Scientist: The starting design is a nanobody against the bacterial toxin YoeB.

Target: MKISFLEDGWHDYLYWQTQDKKTLKRINQIIKDIQRNPFDGIGKPEPLKFDLSGLWSRRINQEHRLIYQVLDNEIIIIQCRYHY

Starting nanobody: QVQLVESGGGLVQAGDSLRLSCAASGRTFRIYNMAWFRQAPGKEREFVAAINLITGATYYADSVRGRFTISKDNAKNTVNLRMNSLKSEDTAIYYCAASTKLGISDYSNESDWDYWGQGTQVTVSS

How does it sit on the toxin?

Colleague: Numbering each chain sequentially, CDR1 meets a target helix: its Phe29 rests against Asp8 and His11, its Tyr32 and Arg30 backbone hydrogen-bond to Asp8, and Arg30 forms a salt bridge with Asp12. In CDR2, Ile54 lies against target Leu55 and Ile78, while Thr55 and Ala57 meet the target loop carrying Asp51. In CDR3, Leu102 touches target Leu52, Ile67 and Tyr84, and both Tyr107 and the Ile104 backbone hydrogen-bond to target Asp51. All structures and binding effects here are computed, not measured, and may be mistaken.

Scientist: With that as the template, what does T55L do in CDR2?

Colleague: It is expected to reduce affinity. Binder Thr55 hydrogen-bonds to the backbone of target Asp51 and nestles against target Leu52 and Leu55. The variant has no reliable placement, perhaps because leucine lacks the hydroxyl for that bond.

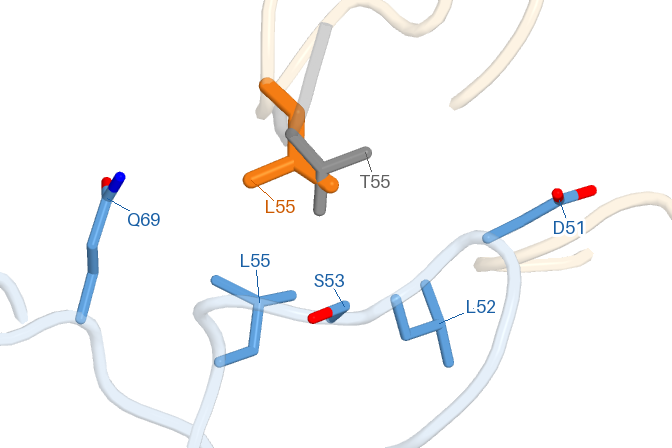
T55L is shown with the old side chain gray, the new one orange, and target residues including Asp51, Leu52 and Leu55 blue. These views use one predicted model apiece and draw its polar contacts as dashes; the description keeps to bonds found in a majority of the models.

Scientist: What about T55S/I104T, in CDR2 and CDR3?

Colleague: Predicted binding is greatly reduced. Both original residues hydrogen-bond to target Asp51, binder Ile104 through its backbone. The variant cannot be positioned with confidence, and this step alone cannot separate the mutations.

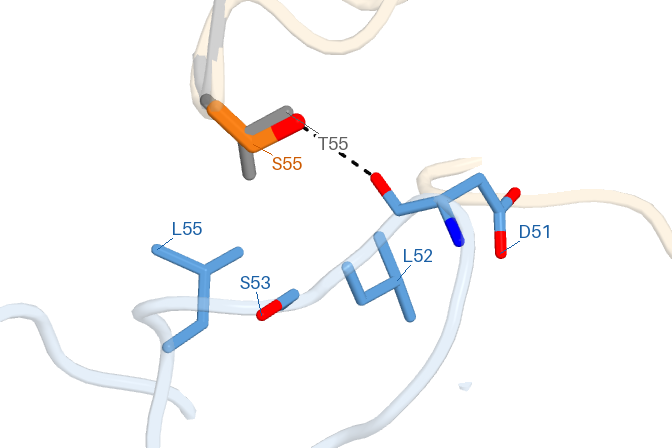
T55S is shown beside target Asp51, Leu52, Ser53 and Leu55.

Scientist: And A57G/G103A, in the same loops?

Colleague: The pair is expected to reduce affinity. Binder Ala57 leans on target Asp51, while binder Gly103 only grazes target Asp51 and Leu52. The new arrangement is uncertain. Either removing a methyl group or adding one could disturb the fit.

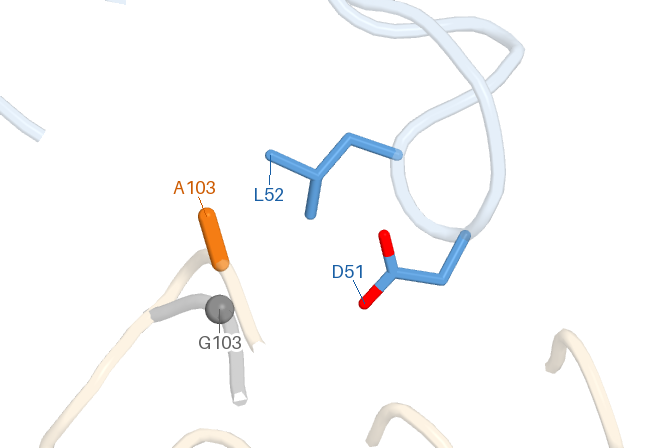
G103A is shown with target Asp51 and Leu52.

Scientist: How does I54R fare in CDR2?

Colleague: Predicted binding is sharply reduced. Binder Ile54 lies against target Leu55 and Ile78, and no dependable binding mode emerges with arginine. A long, charged side chain probably suits that hydrophobic patch poorly.

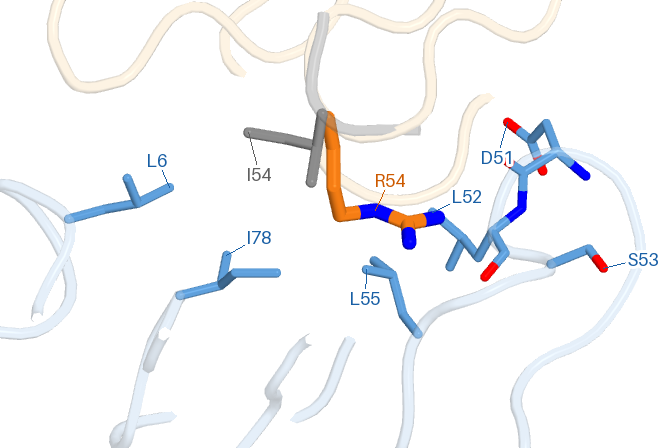
I54R is overlaid on the template's pose near target Leu6, Leu55 and Ile78.

Scientist: What happens with Y32N/T55W, in CDR1 and CDR2?

Colleague: A large reduction in affinity is expected. Binder Tyr32 touches and hydrogen-bonds to target Asp8, and binder Thr55 holds the backbone of target Asp51. The variant's contacts are unresolved. Asparagine may be too short, tryptophan too bulky, or both.

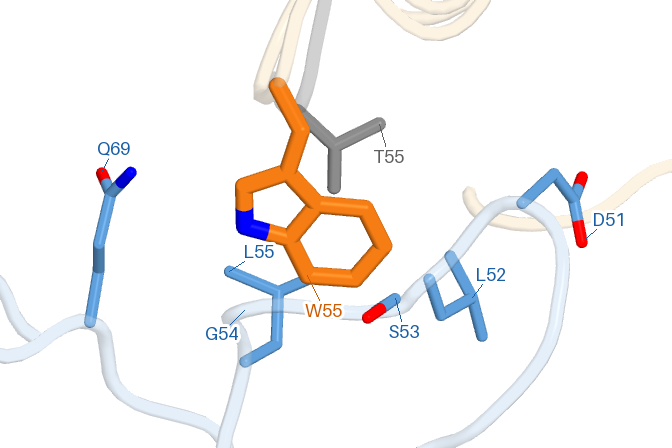
T55W is overlaid on the template's pose near target Asp51, Leu52 and Leu55.

Scientist: And T55S alone?

Colleague: Predicted binding is greatly reduced, so this mutation suffices without I104T. Serine keeps a hydroxyl but lacks threonine's methyl group, and the variant finds no convincing position. Taken with T55L, this suggests the site needs both the hydrogen bond and a compact branch against target Leu52 and Leu55.

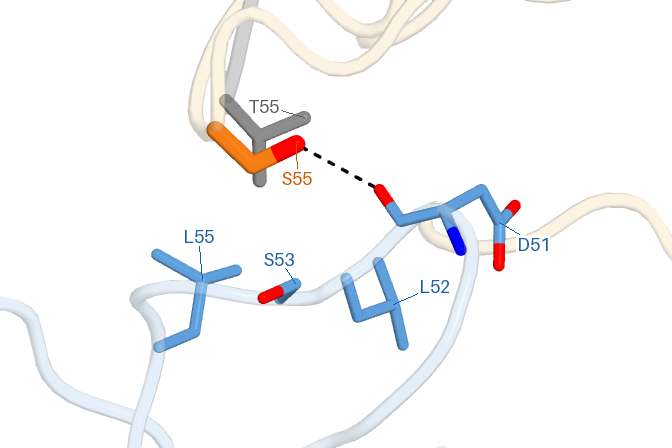
T55S is shown among target Asp51, Leu52, Ser53 and Leu55.

Scientist: What does Y107K do in CDR3?

Colleague: It is expected to enhance affinity. Tyrosine's hydrogen bond to target Asp51 gives way to a salt bridge from lysine. The binder's Ile104 backbone loses its bond to that aspartate, but pairing opposite charges apparently outweighs the loss. This variant becomes the template.

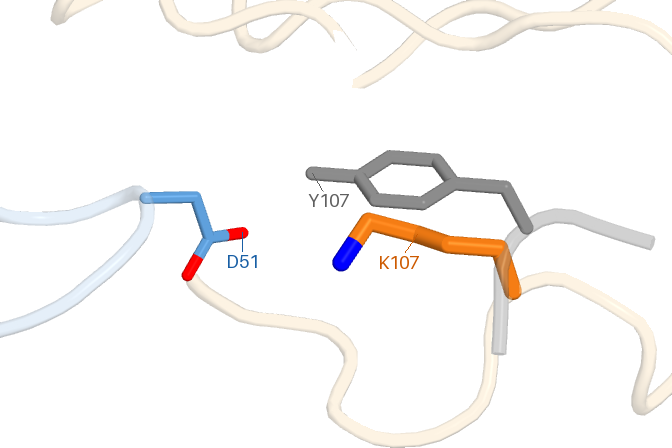
Y107K is shown with target Asp51.

Scientist: How about R30H/N52Q, in CDR1 and CDR2?

Colleague: Predicted binding is improved, and both mutations join the template. Binder His30 touches and hydrogen-bonds to target Asp8, replacing arginine's backbone bond there and giving up the salt bridge to target Asp12. Binder Gln52 settles against target Asp51 and Leu52, which the shorter asparagine hardly reaches. Elsewhere, binder Phe29 loses its packing against target Asp8, as does binder Leu102 against target Ile67. Glutamine's reach may help, but neither mutation can be credited alone.

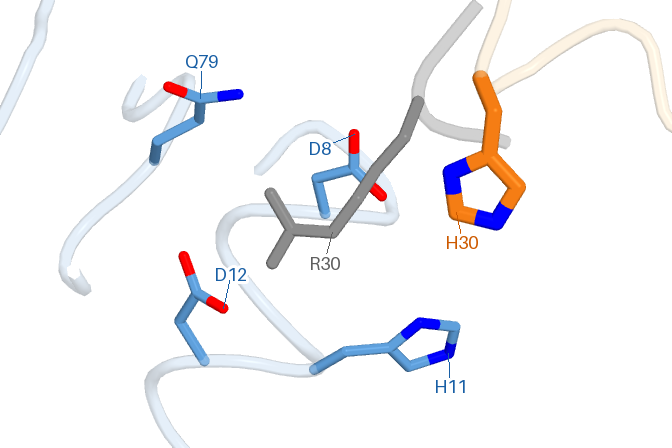
R30H is shown with target Asp8, His11, Asp12 and Gln79.

Scientist: What comes of N33H/L102Q, in CDR1 and CDR3?

Colleague: This step is expected to reduce affinity substantially. Binder Asn33 only brushes target Asp51, while binder Leu102 rests on target Leu52. The variant has no trustworthy placement. Making a hydrophobic contact polar is a plausible cause, though the larger histidine could contribute.

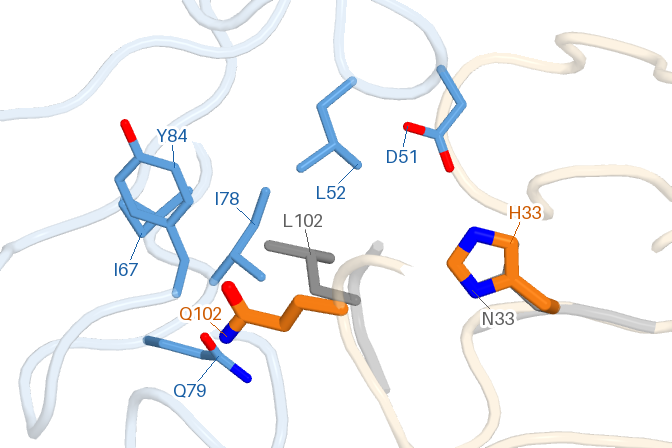
L102Q and N33H are overlaid on the template's pose near target Asp51, Leu52, Ile67 and Ile78.

Scientist: And Y59P/L102F, in CDR2 and CDR3?

Colleague: Predicted binding is greatly reduced. Binder Phe102 extends leucine's contact with target Leu52 to target Leu55, Ile67 and Ile78. However, the template's Tyr59 lies against target Asp51 and hydrogen-bonds to its backbone, and proline scarcely reaches it. That loss, backbone strain from proline or crowding by phenylalanine could be responsible. Broader packing at one position does not guarantee a better design.

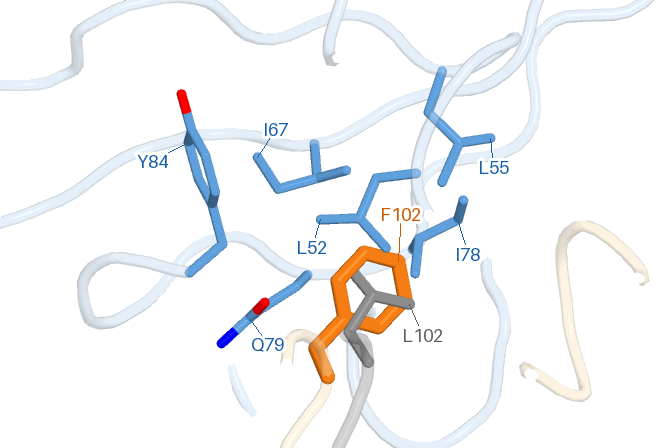
L102F is shown with target Leu52, Leu55, Ile67 and Ile78.

Scientist: What does F29W do in CDR1?

Colleague: Predicted binding is improved, and Trp29 enters the template. Binder Phe29 by now rests against Glu7 in the target helix, and tryptophan does the same. Its larger ring may cover that surface better, but the contacts themselves do not explain the gain.

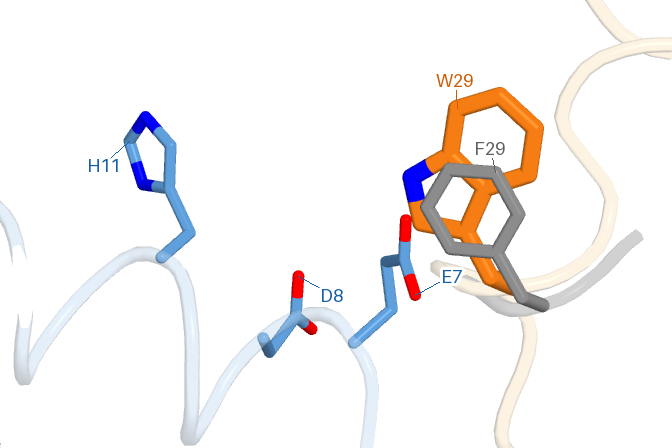
F29W is shown with target Glu7, Asp8 and His11.

Scientist: How does Q52D fare in CDR2?

Colleague: It is expected to reduce affinity sharply. Binder Gln52 sits against target Leu52, and with aspartate the complex is poorly defined. The shorter side chain may lose that contact while bringing negative charge near target Asp51.

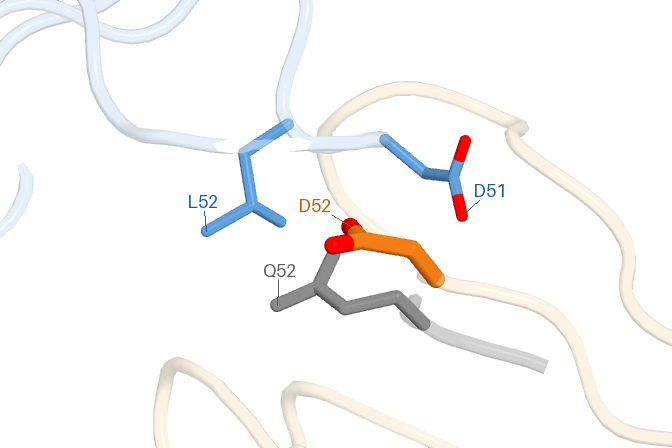
Q52D is shown with target Asp51 and Leu52.

Scientist: What about W29Y/H30R, both in CDR1?

Colleague: Predicted binding is reduced. Binder Tyr29 trades tryptophan's contact with target Glu7 for packing against target Asp8 and His11 and a hydrogen bond to target Asp12. Binder Arg30 replaces histidine's bond to target Asp8 with a backbone bond and touches target Tyr82. Binder Leu102 also gains contact with target Tyr84. These additions do not explain the decline, and the template keeps Trp29 and His30.

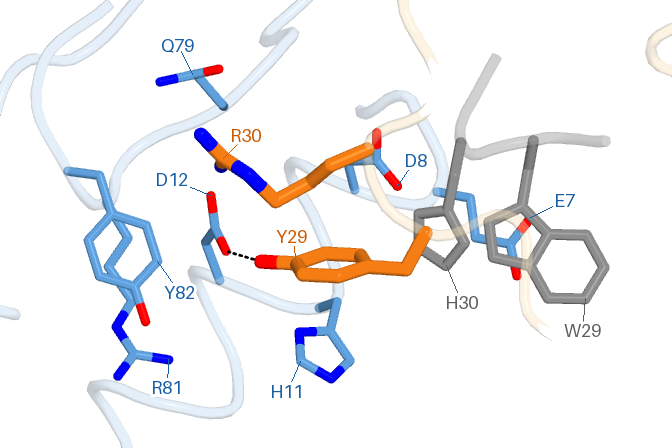
H30R and W29Y are shown with target Glu7, Asp8, His11, Asp12 and Tyr82.

Scientist: What happens with G103A/D112S in CDR3?

Colleague: Predicted binding is essentially unchanged. Binder Ala103 rests on target Leu52, which glycine only skims, and neither aspartate nor serine at binder position 112 makes a lasting target contact. Neither mutation is kept.

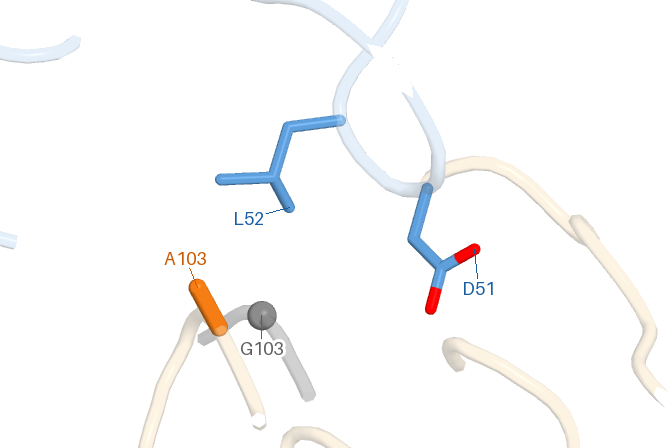
G103A is shown beside target Asp51 and Leu52.

Scientist: And G103A alone?

Colleague: Affinity is expected to stay about the same, so the template stands. The added methyl again meets target Leu52 without evident benefit. This tolerance points toward A57G as the trouble in A57G/G103A, although that step uses a different template.

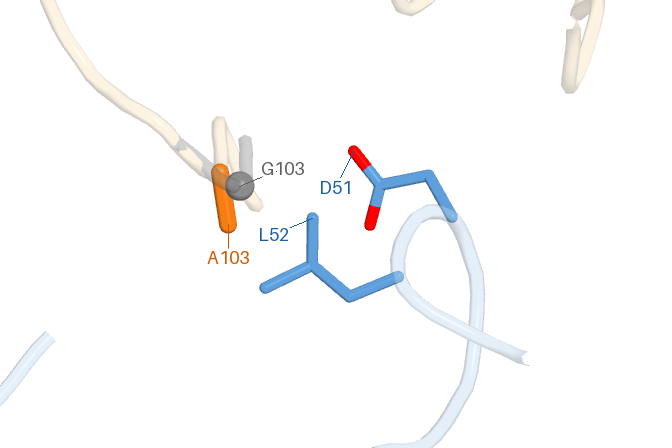
Target Asp51 and Leu52 are drawn around G103A.

Scientist: What does Q52E do in CDR2?

Colleague: Predicted binding is greatly reduced. Glutamate is about the size of binder Gln52, which lies against target Leu52, yet the variant cannot be placed reliably. Since aspartate also fares badly, repulsion from target Asp51 seems a likelier cause than length.

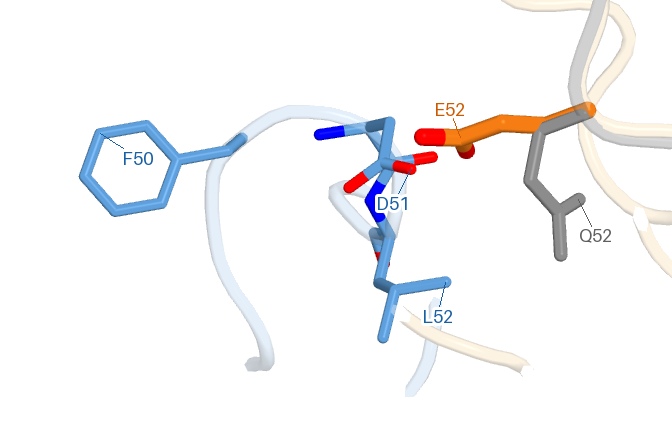
Q52E is overlaid on the template's pose near target Phe50, Asp51 and Leu52.

Scientist: How about N33K in CDR1?

Colleague: It is expected to reduce affinity. Like asparagine, binder Lys33 only grazes target Asp51 and forms no salt bridge, while binder Leu102 gains contact with target Ile78. The contacts leave the decline unexplained, but positive charge near that aspartate seems insufficient by itself.

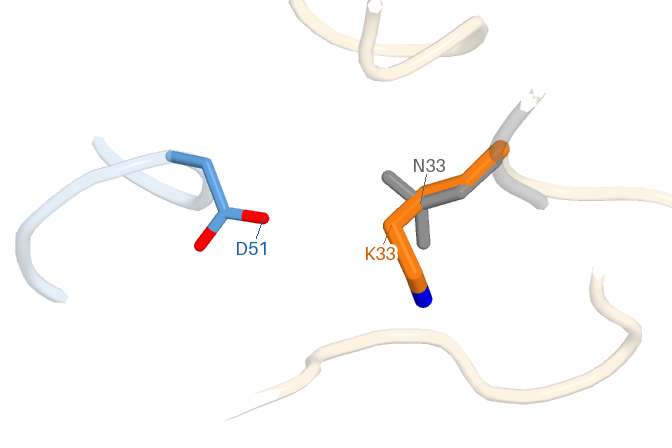
N33K is shown with target Asp51.

Scientist: Which design is best overall?

Colleague: The template carrying F29W/R30H/N52Q/Y107K. Its predicted binding is greatly improved over the start, and its interface is modelled with confidence.

Final nanobody: QVQLVESGGGLVQAGDSLRLSCAASGRTWHIYNMAWFRQAPGKEREFVAAIQLITGATYYADSVRGRFTISKDNAKNTVNLRMNSLKSEDTAIYYCAASTKLGISDKSNESDWDYWGQGTQVTVSS

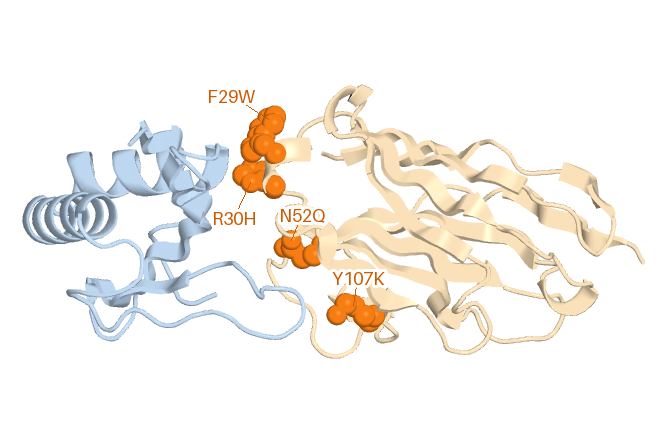
The whole final complex is shown with the target pale blue, the binder pale orange, and side chains that differ from the start as orange spheres.

Scientist: So what does this target want from a binder?

Colleague: The predictions favor a close fit around the target loop bearing Asp51, Leu52 and Leu55. On the binder, that means Lys107 for the salt bridge, Thr55 for a backbone hydrogen bond with compact packing, neutral Gln52, and hydrophobic Ile54. They also favor keeping binder Ala57, Tyr59 and Leu102, though that evidence comes from paired mutations.

At the target helix, they favor a large aromatic ring, binder Trp29, against target Glu7. Hydrogen-bonding rings, binder His30 and Tyr32, appear to suit target Asp8, again on paired evidence.

They argue against acidic residues at binder position 52, arginine at 54, lysine at 33, and either trimming or enlarging Thr55. Extra contacts alone do not reliably improve predicted binding, which seems to depend more on matching each side chain's shape and charge to its site.